Designing a minibinder against the Shewanella amazonensis ribonuclease P protein component

The chemical problem at this site on the ribonuclease P protein component of Shewanella amazonensis was that exposed nonpolar side chains sat among lysines and arginines. A binder had to cover greasy surface without leaving charged groups stripped of water and unpaired. All structures and outcomes here were computed predictions, and none came from an assay.

Target sequence: MTSYTFTRELRLLTPAQFQAVFTNPVKASSAEITLLATPNTQEHPRVGLTVPKKQVKRAHDRNRVKRVIRESFRMHQHDLPSLDIVVLVRKGVMDLENPELHKLVDKLWRKLSRRFNG

Starting 68-residue minibinder: PPLSPAERREQLMRLARAMERAIQNRANQPPESGPDAGKPRTPEQKAALKAELRPIAREIIMEAARAQ

Initially, binder helix 1 lay against target P15, Q19 and F22, while helix 2 covered target F18 and F22 and reached the strand and loop around target T50 and P52. Each step mutated the baseline, meaning the best binder so far, and only improvements were carried forward.

Step 1 was N25Q/A64F, which reduced predicted binding in this binder. On helix 2, F64 added target P15 to alanine's contact with target F18, but binder A67 lost target L13 and binder R26 lost its hydrogen bond to the target F22 backbone. Position 25 made no steady contact either way.

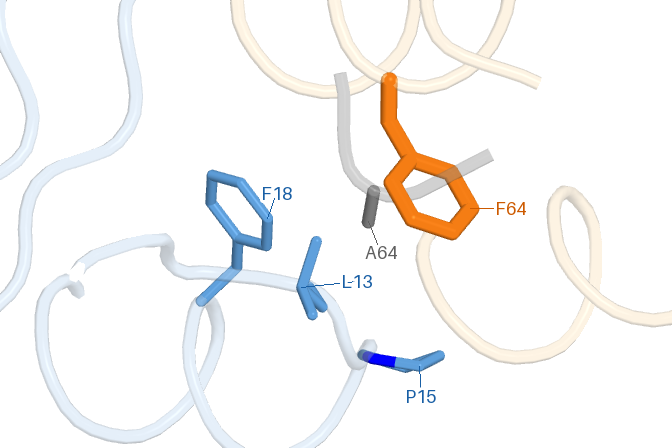
A64F beside target L13, P15 and F18, with the old side chain gray, the new one orange and target residues blue. Dashes in these pictures mark polar contacts in a single prediction; the description keeps to bonds found in a majority of the models.

Step 2 put A64F alone on the binder: predicted binding down against the baseline. The ring touched target T14 and P15 instead of F18, and the same R26 and A67 contacts vanished. Binder E63 traded target F18 for a salt bridge with target K66. This pose apparently had little room for a ring, and the starting design stayed.

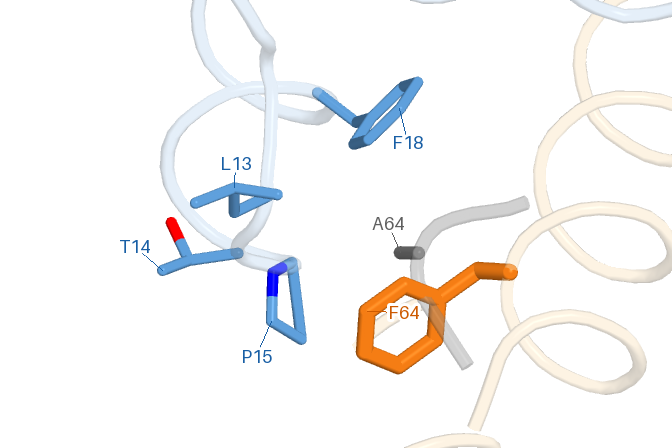
A64F with target L13, T14, P15 and F18.

When A6E/R26E was applied in step 3, binding was predicted to strengthen. On helix 1, R26 had hydrogen bonded to the backbone of target F22 and T23, whereas E26 formed a salt bridge with target K27. The pose shifted, bringing binder L12, L15 and E32 onto target P15, F18 and K27 respectively, while binder I23 and I56 left target F22. E6 made no steady contact, so the charge reversal was the likelier cause, though it was not isolated. Both mutations were kept.

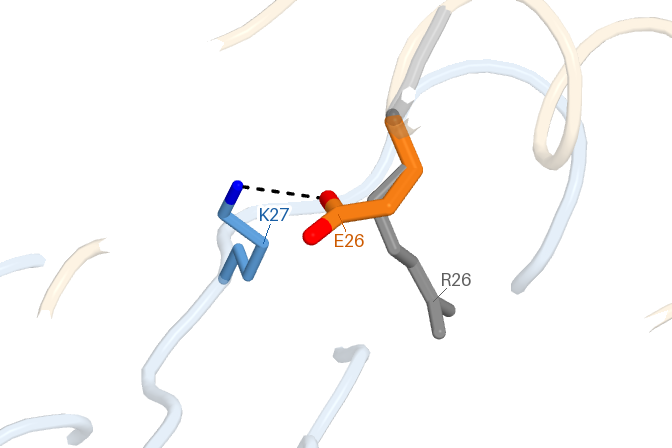
R26E near target K27, with the old binder laid onto the new pose.

The E52H/A64M variant of step 4 probably bound less strongly, according to the prediction. On helix 2, E52 had made a salt bridge with target R90 and hydrogen bonds to target Q55 and K91. Histidine held only R90, by packing and a hydrogen bond. M64 added target T14, so losing the acid may have outweighed the extra packing. Neither was kept.

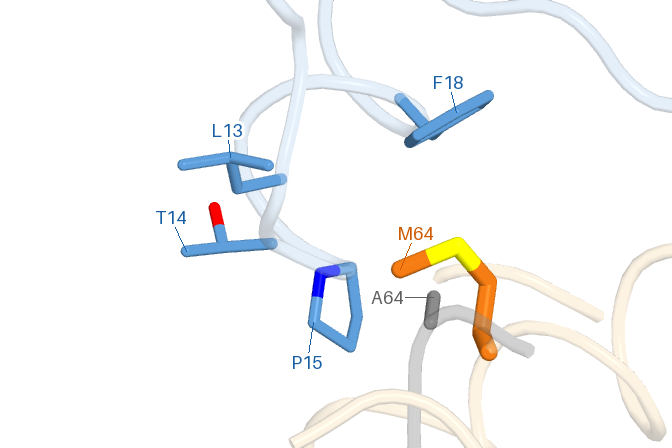
A64M with target L13, T14, P15 and F18.

In step 5, the model estimated that A64F/A65K boosted binding. Where alanine had touched target P15 and F18, F64 now covered target L13 and T14 too, while K65 found no steady partner. The same phenylalanine had hurt earlier, which suggested that the shifted pose made room for it, although a contribution from K65 could not be excluded. The pair joined the baseline.

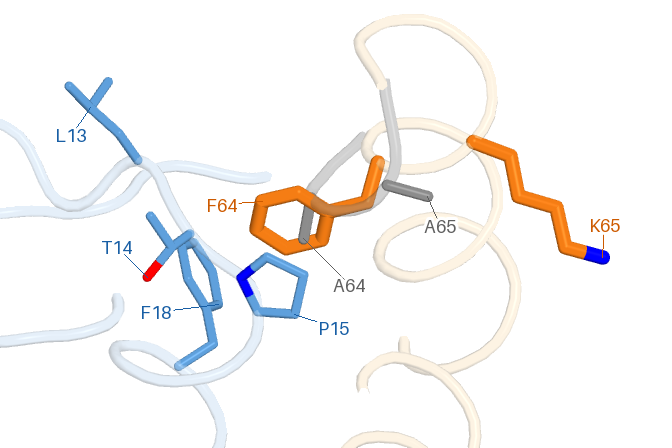
A64F/A65K with target L13, T14, P15 and F18.

Step 6, R54K: predicted binding stayed put. This helix 2 swap preserved the positive charge, and neither side chain engaged the target steadily. The baseline kept arginine.

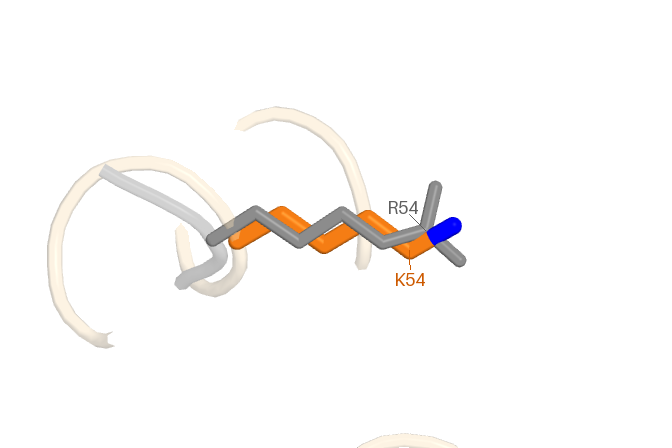
R54K, with no target residue close enough to draw.

Step 7 was L12V/F64Y, which sharply reduced predicted binding. The shorter V12 on helix 1 no longer reached target P15, and Y64 kept only P15, losing target L13, T14 and F18. Tyrosine's hydroxyl may have been hard to bury in that patch, but either mutation could have driven the loss. Both were dropped.

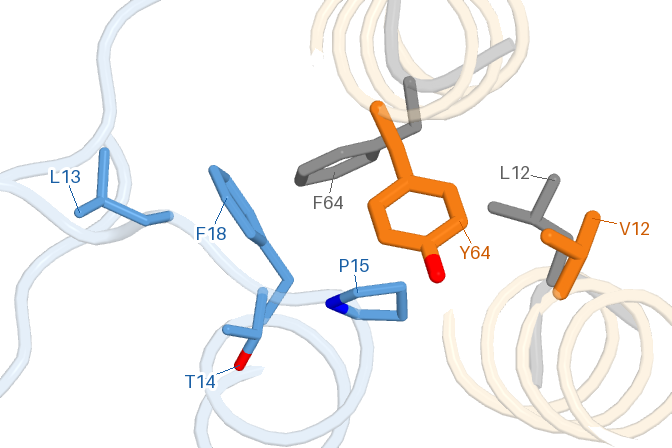
L12V/F64Y with target L13, T14, P15 and F18.

Step 8 put A16G/E59D on the binder: predicted binding flat against the baseline. On helix 2, the shorter acid stayed against target P52 and exchanged packing with target K53 for a hydrogen bond to the target K54 backbone. Position 16 on helix 1 remained out of steady contact.

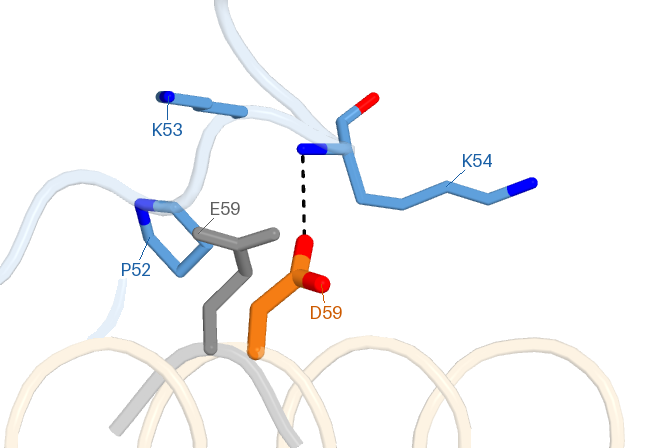
E59D with target P52, K53 and K54.

With E59D applied alone in step 9, binding was expected to persist unchanged. D59 again kept target P52 and lost K53, this time without the backbone hydrogen bond. Neither that bond nor the K53 contact seemed to matter much, and E59 stayed.

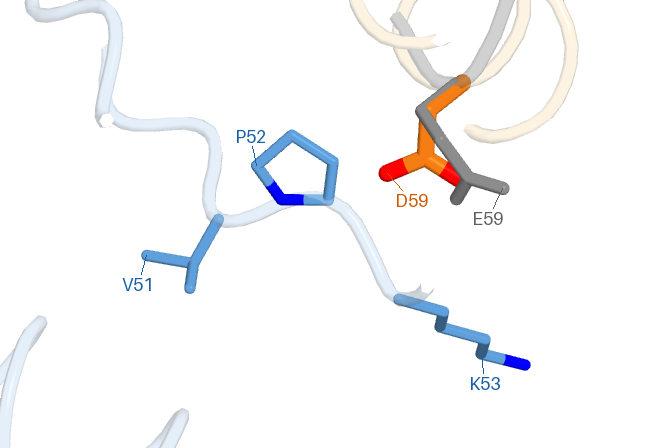
E59D with target V51, P52 and K53.

The F64L variant of step 10 was predicted to bind about as strongly. Leucine held target T14, P15 and F18 but missed L13, while binder E59 and E63 gained contacts with target T50. An aromatic ring therefore looked dispensable, though the baseline retained it.

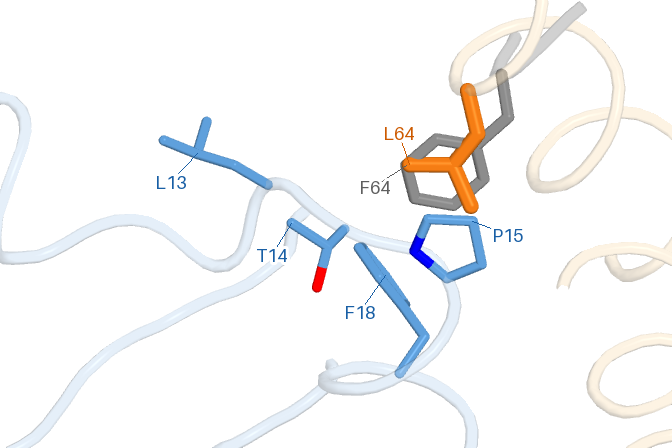
F64L with target L13, T14, P15 and F18.

In step 11, the model estimated that N25Q/R58F did not change binding. Neither position, on helix 1 and helix 2 respectively, had a steady target contact before or after, so the new ring presumably found nothing to bury against.

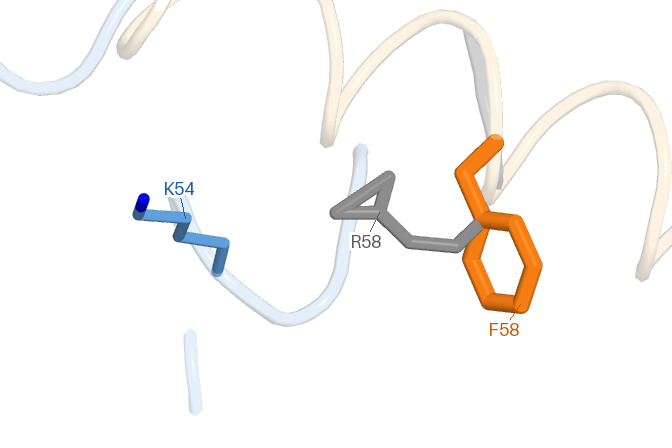
R58F near target K54.

Step 12, L53F/F64W: predicted binding went down. W64 touched target L13, T14, P15 and F18 just as phenylalanine had. On helix 2, L53 had grazed target R90, and F53 added only glancing contacts with target T34 and L88. The contacts did not explain the loss, though either larger ring might have fitted awkwardly.

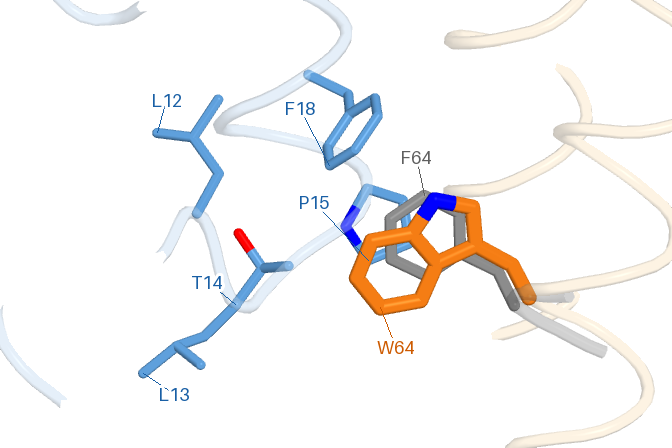
F64W with target L12, L13, T14, P15 and F18.

Step 13 was M19V/F64M, which reduced modelled binding. M64 retained phenylalanine's partners and V19 on helix 1 still touched target F22, but binder L15 lost F22 as binder A22 gained it. Valine is shorter than methionine and less suited to helices, so it may have covered F22 less well. Flexible M64 could also have contributed, and neither was kept.

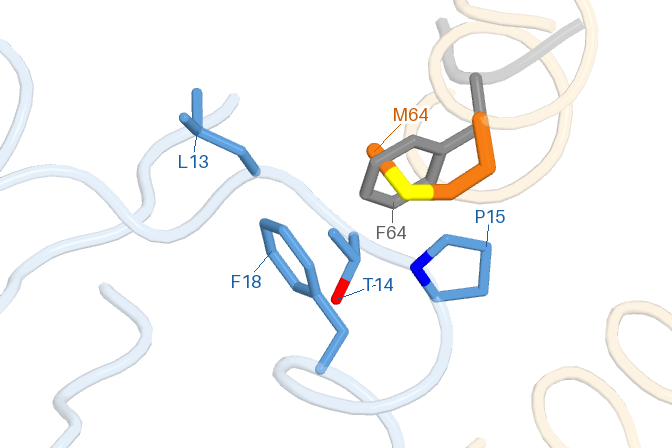
F64M with target L13, T14, P15 and F18.

Step 14 put E32D/L49F on the binder: computed binding level with the baseline. In the binder's loop, E32 had formed salt bridges with target K27 and R115. D32 paired with target K111 and R115 and hydrogen bonded to target S29, so this basic cluster seemed to accept either acid. On helix 2, F49 only brushed target R90, as leucine had.

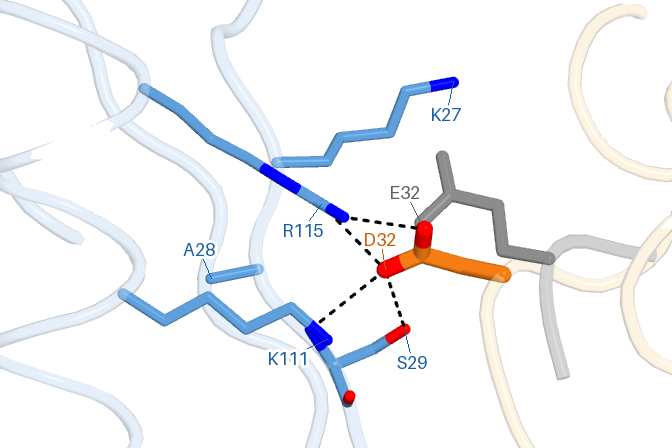
E32D with target K27, A28, S29, K111 and R115.

When P55D was applied in step 15, the hold on the target was predicted to strengthen. Proline had simply rested against target K54; aspartate kept that contact and added a salt bridge. Along helix 2, binder E52 gained packing with target Q55, and binder E59 and E63 engaged target T50. Charge pairing plausibly helped, as might removing a proline from a helix. D55 entered the baseline.

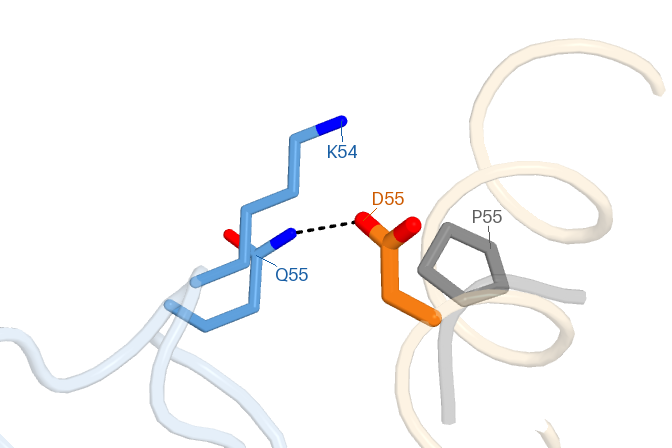
P55D with target K54 and Q55.

The D55W/F64L variant of step 16 probably bound as strongly, by the model's estimate. W55 lay against target K54 without a salt bridge, L64 gave up target L13, and binder L49 settled against target R90. Since F64L had been neutral earlier, charge at 55 seemed replaceable: tryptophan's packing may have compensated, or losing proline may have been what mattered.

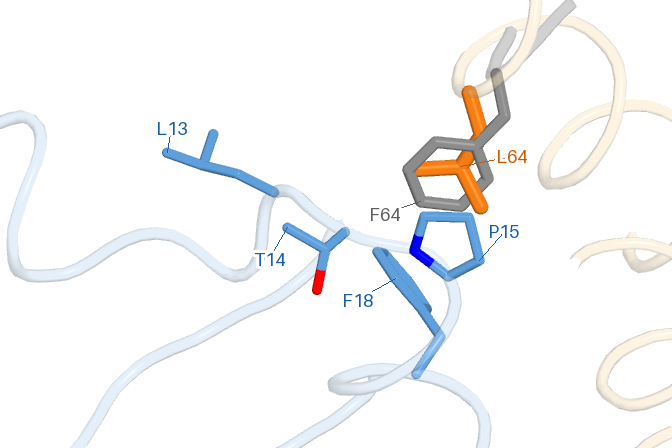
F64L with target L13, T14, P15 and F18.

In step 17, the model estimated that L49H/E59N left binding unchanged. N59 kept target P52 and hydrogen bonded to target T50, where glutamate had packed, while position 49 still only skimmed target R90. Position 59 apparently did not need a charge.

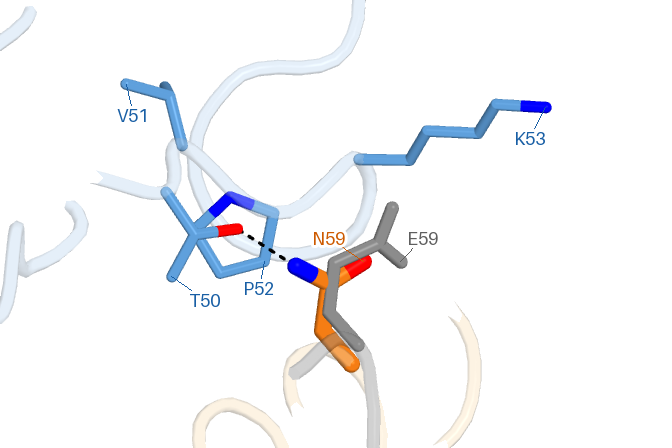
E59N with target T50, V51, P52 and K53.

Step 18, R9L: computed binding held steady. This helix 1 position had no lasting target contact with either side chain, so the baseline stood.

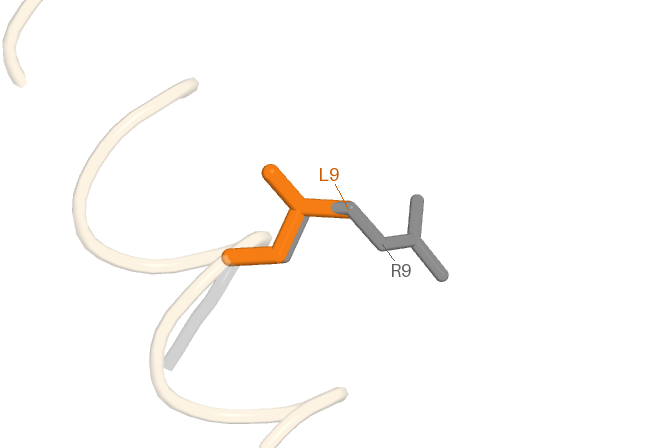
R9L, with no target residue close enough to draw.

Step 19 was E26G/L49F, which did not alter predicted binding. Glycine lost the salt bridge to target K27, as did binder E32, while binder F49 and L53 now packed against target R90. Either that packing offset the loss, or the K27 bridges mattered less than step 3 had suggested. The pair was not carried forward.

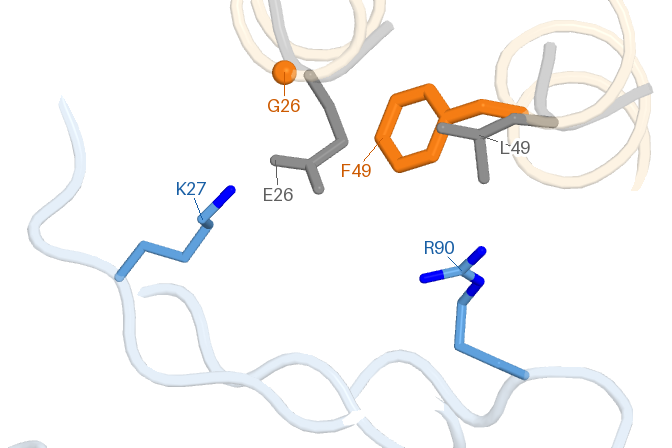
E26G/L49F with target K27 and R90.

The best design was the baseline from step 15, carrying A6E/R26E/P55D/A64F/A65K. It was predicted to bind far better than the start, with a confidently modelled interface.

Final sequence: PPLSPEERREQLMRLARAMERAIQNEANQPPESGPDAGKPRTPEQKAALKAELRDIAREIIMEFKRAQ

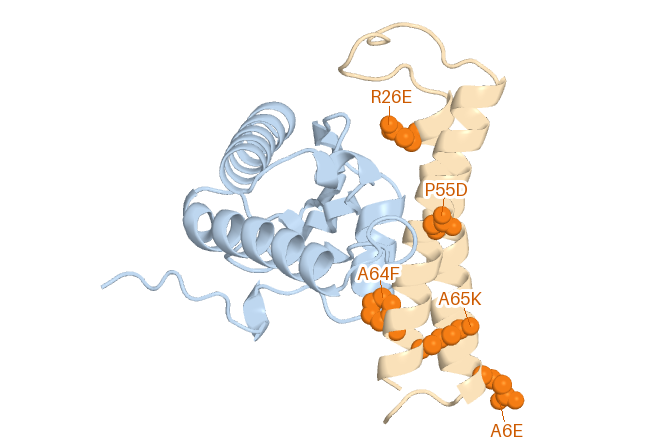
The whole final complex, with the target pale blue, the binder pale orange and side chains that differ from the start as orange spheres.

Overall, the predictions favored a nonpolar core over target P15, F18 and F22, supplied by binder L12, L15, M19, I60 and F64. Position 64 suited phenylalanine or leucine, with phenylalanine favored only after the pose had shifted. Variants with tyrosine, tryptophan or methionine there fared worse, although each carried a second mutation. Those partners, L12V, L53F, M19V and E52H, deserved the same caution.

Around the core, the predictions favored acids facing the target's basic residues: binder E26 and E32 toward target K27, E32 also toward target K111 and R115, E52 toward target R90, and D55 toward target K54. Not every salt bridge looked essential, since variants with G26 or W55 held level, so avoiding arginine at 26 and proline at 55 may have mattered as much. Binder position 59 accepted glutamate, aspartate or asparagine beside target P52, and mutations confined to positions without steady contact brought no predicted gain.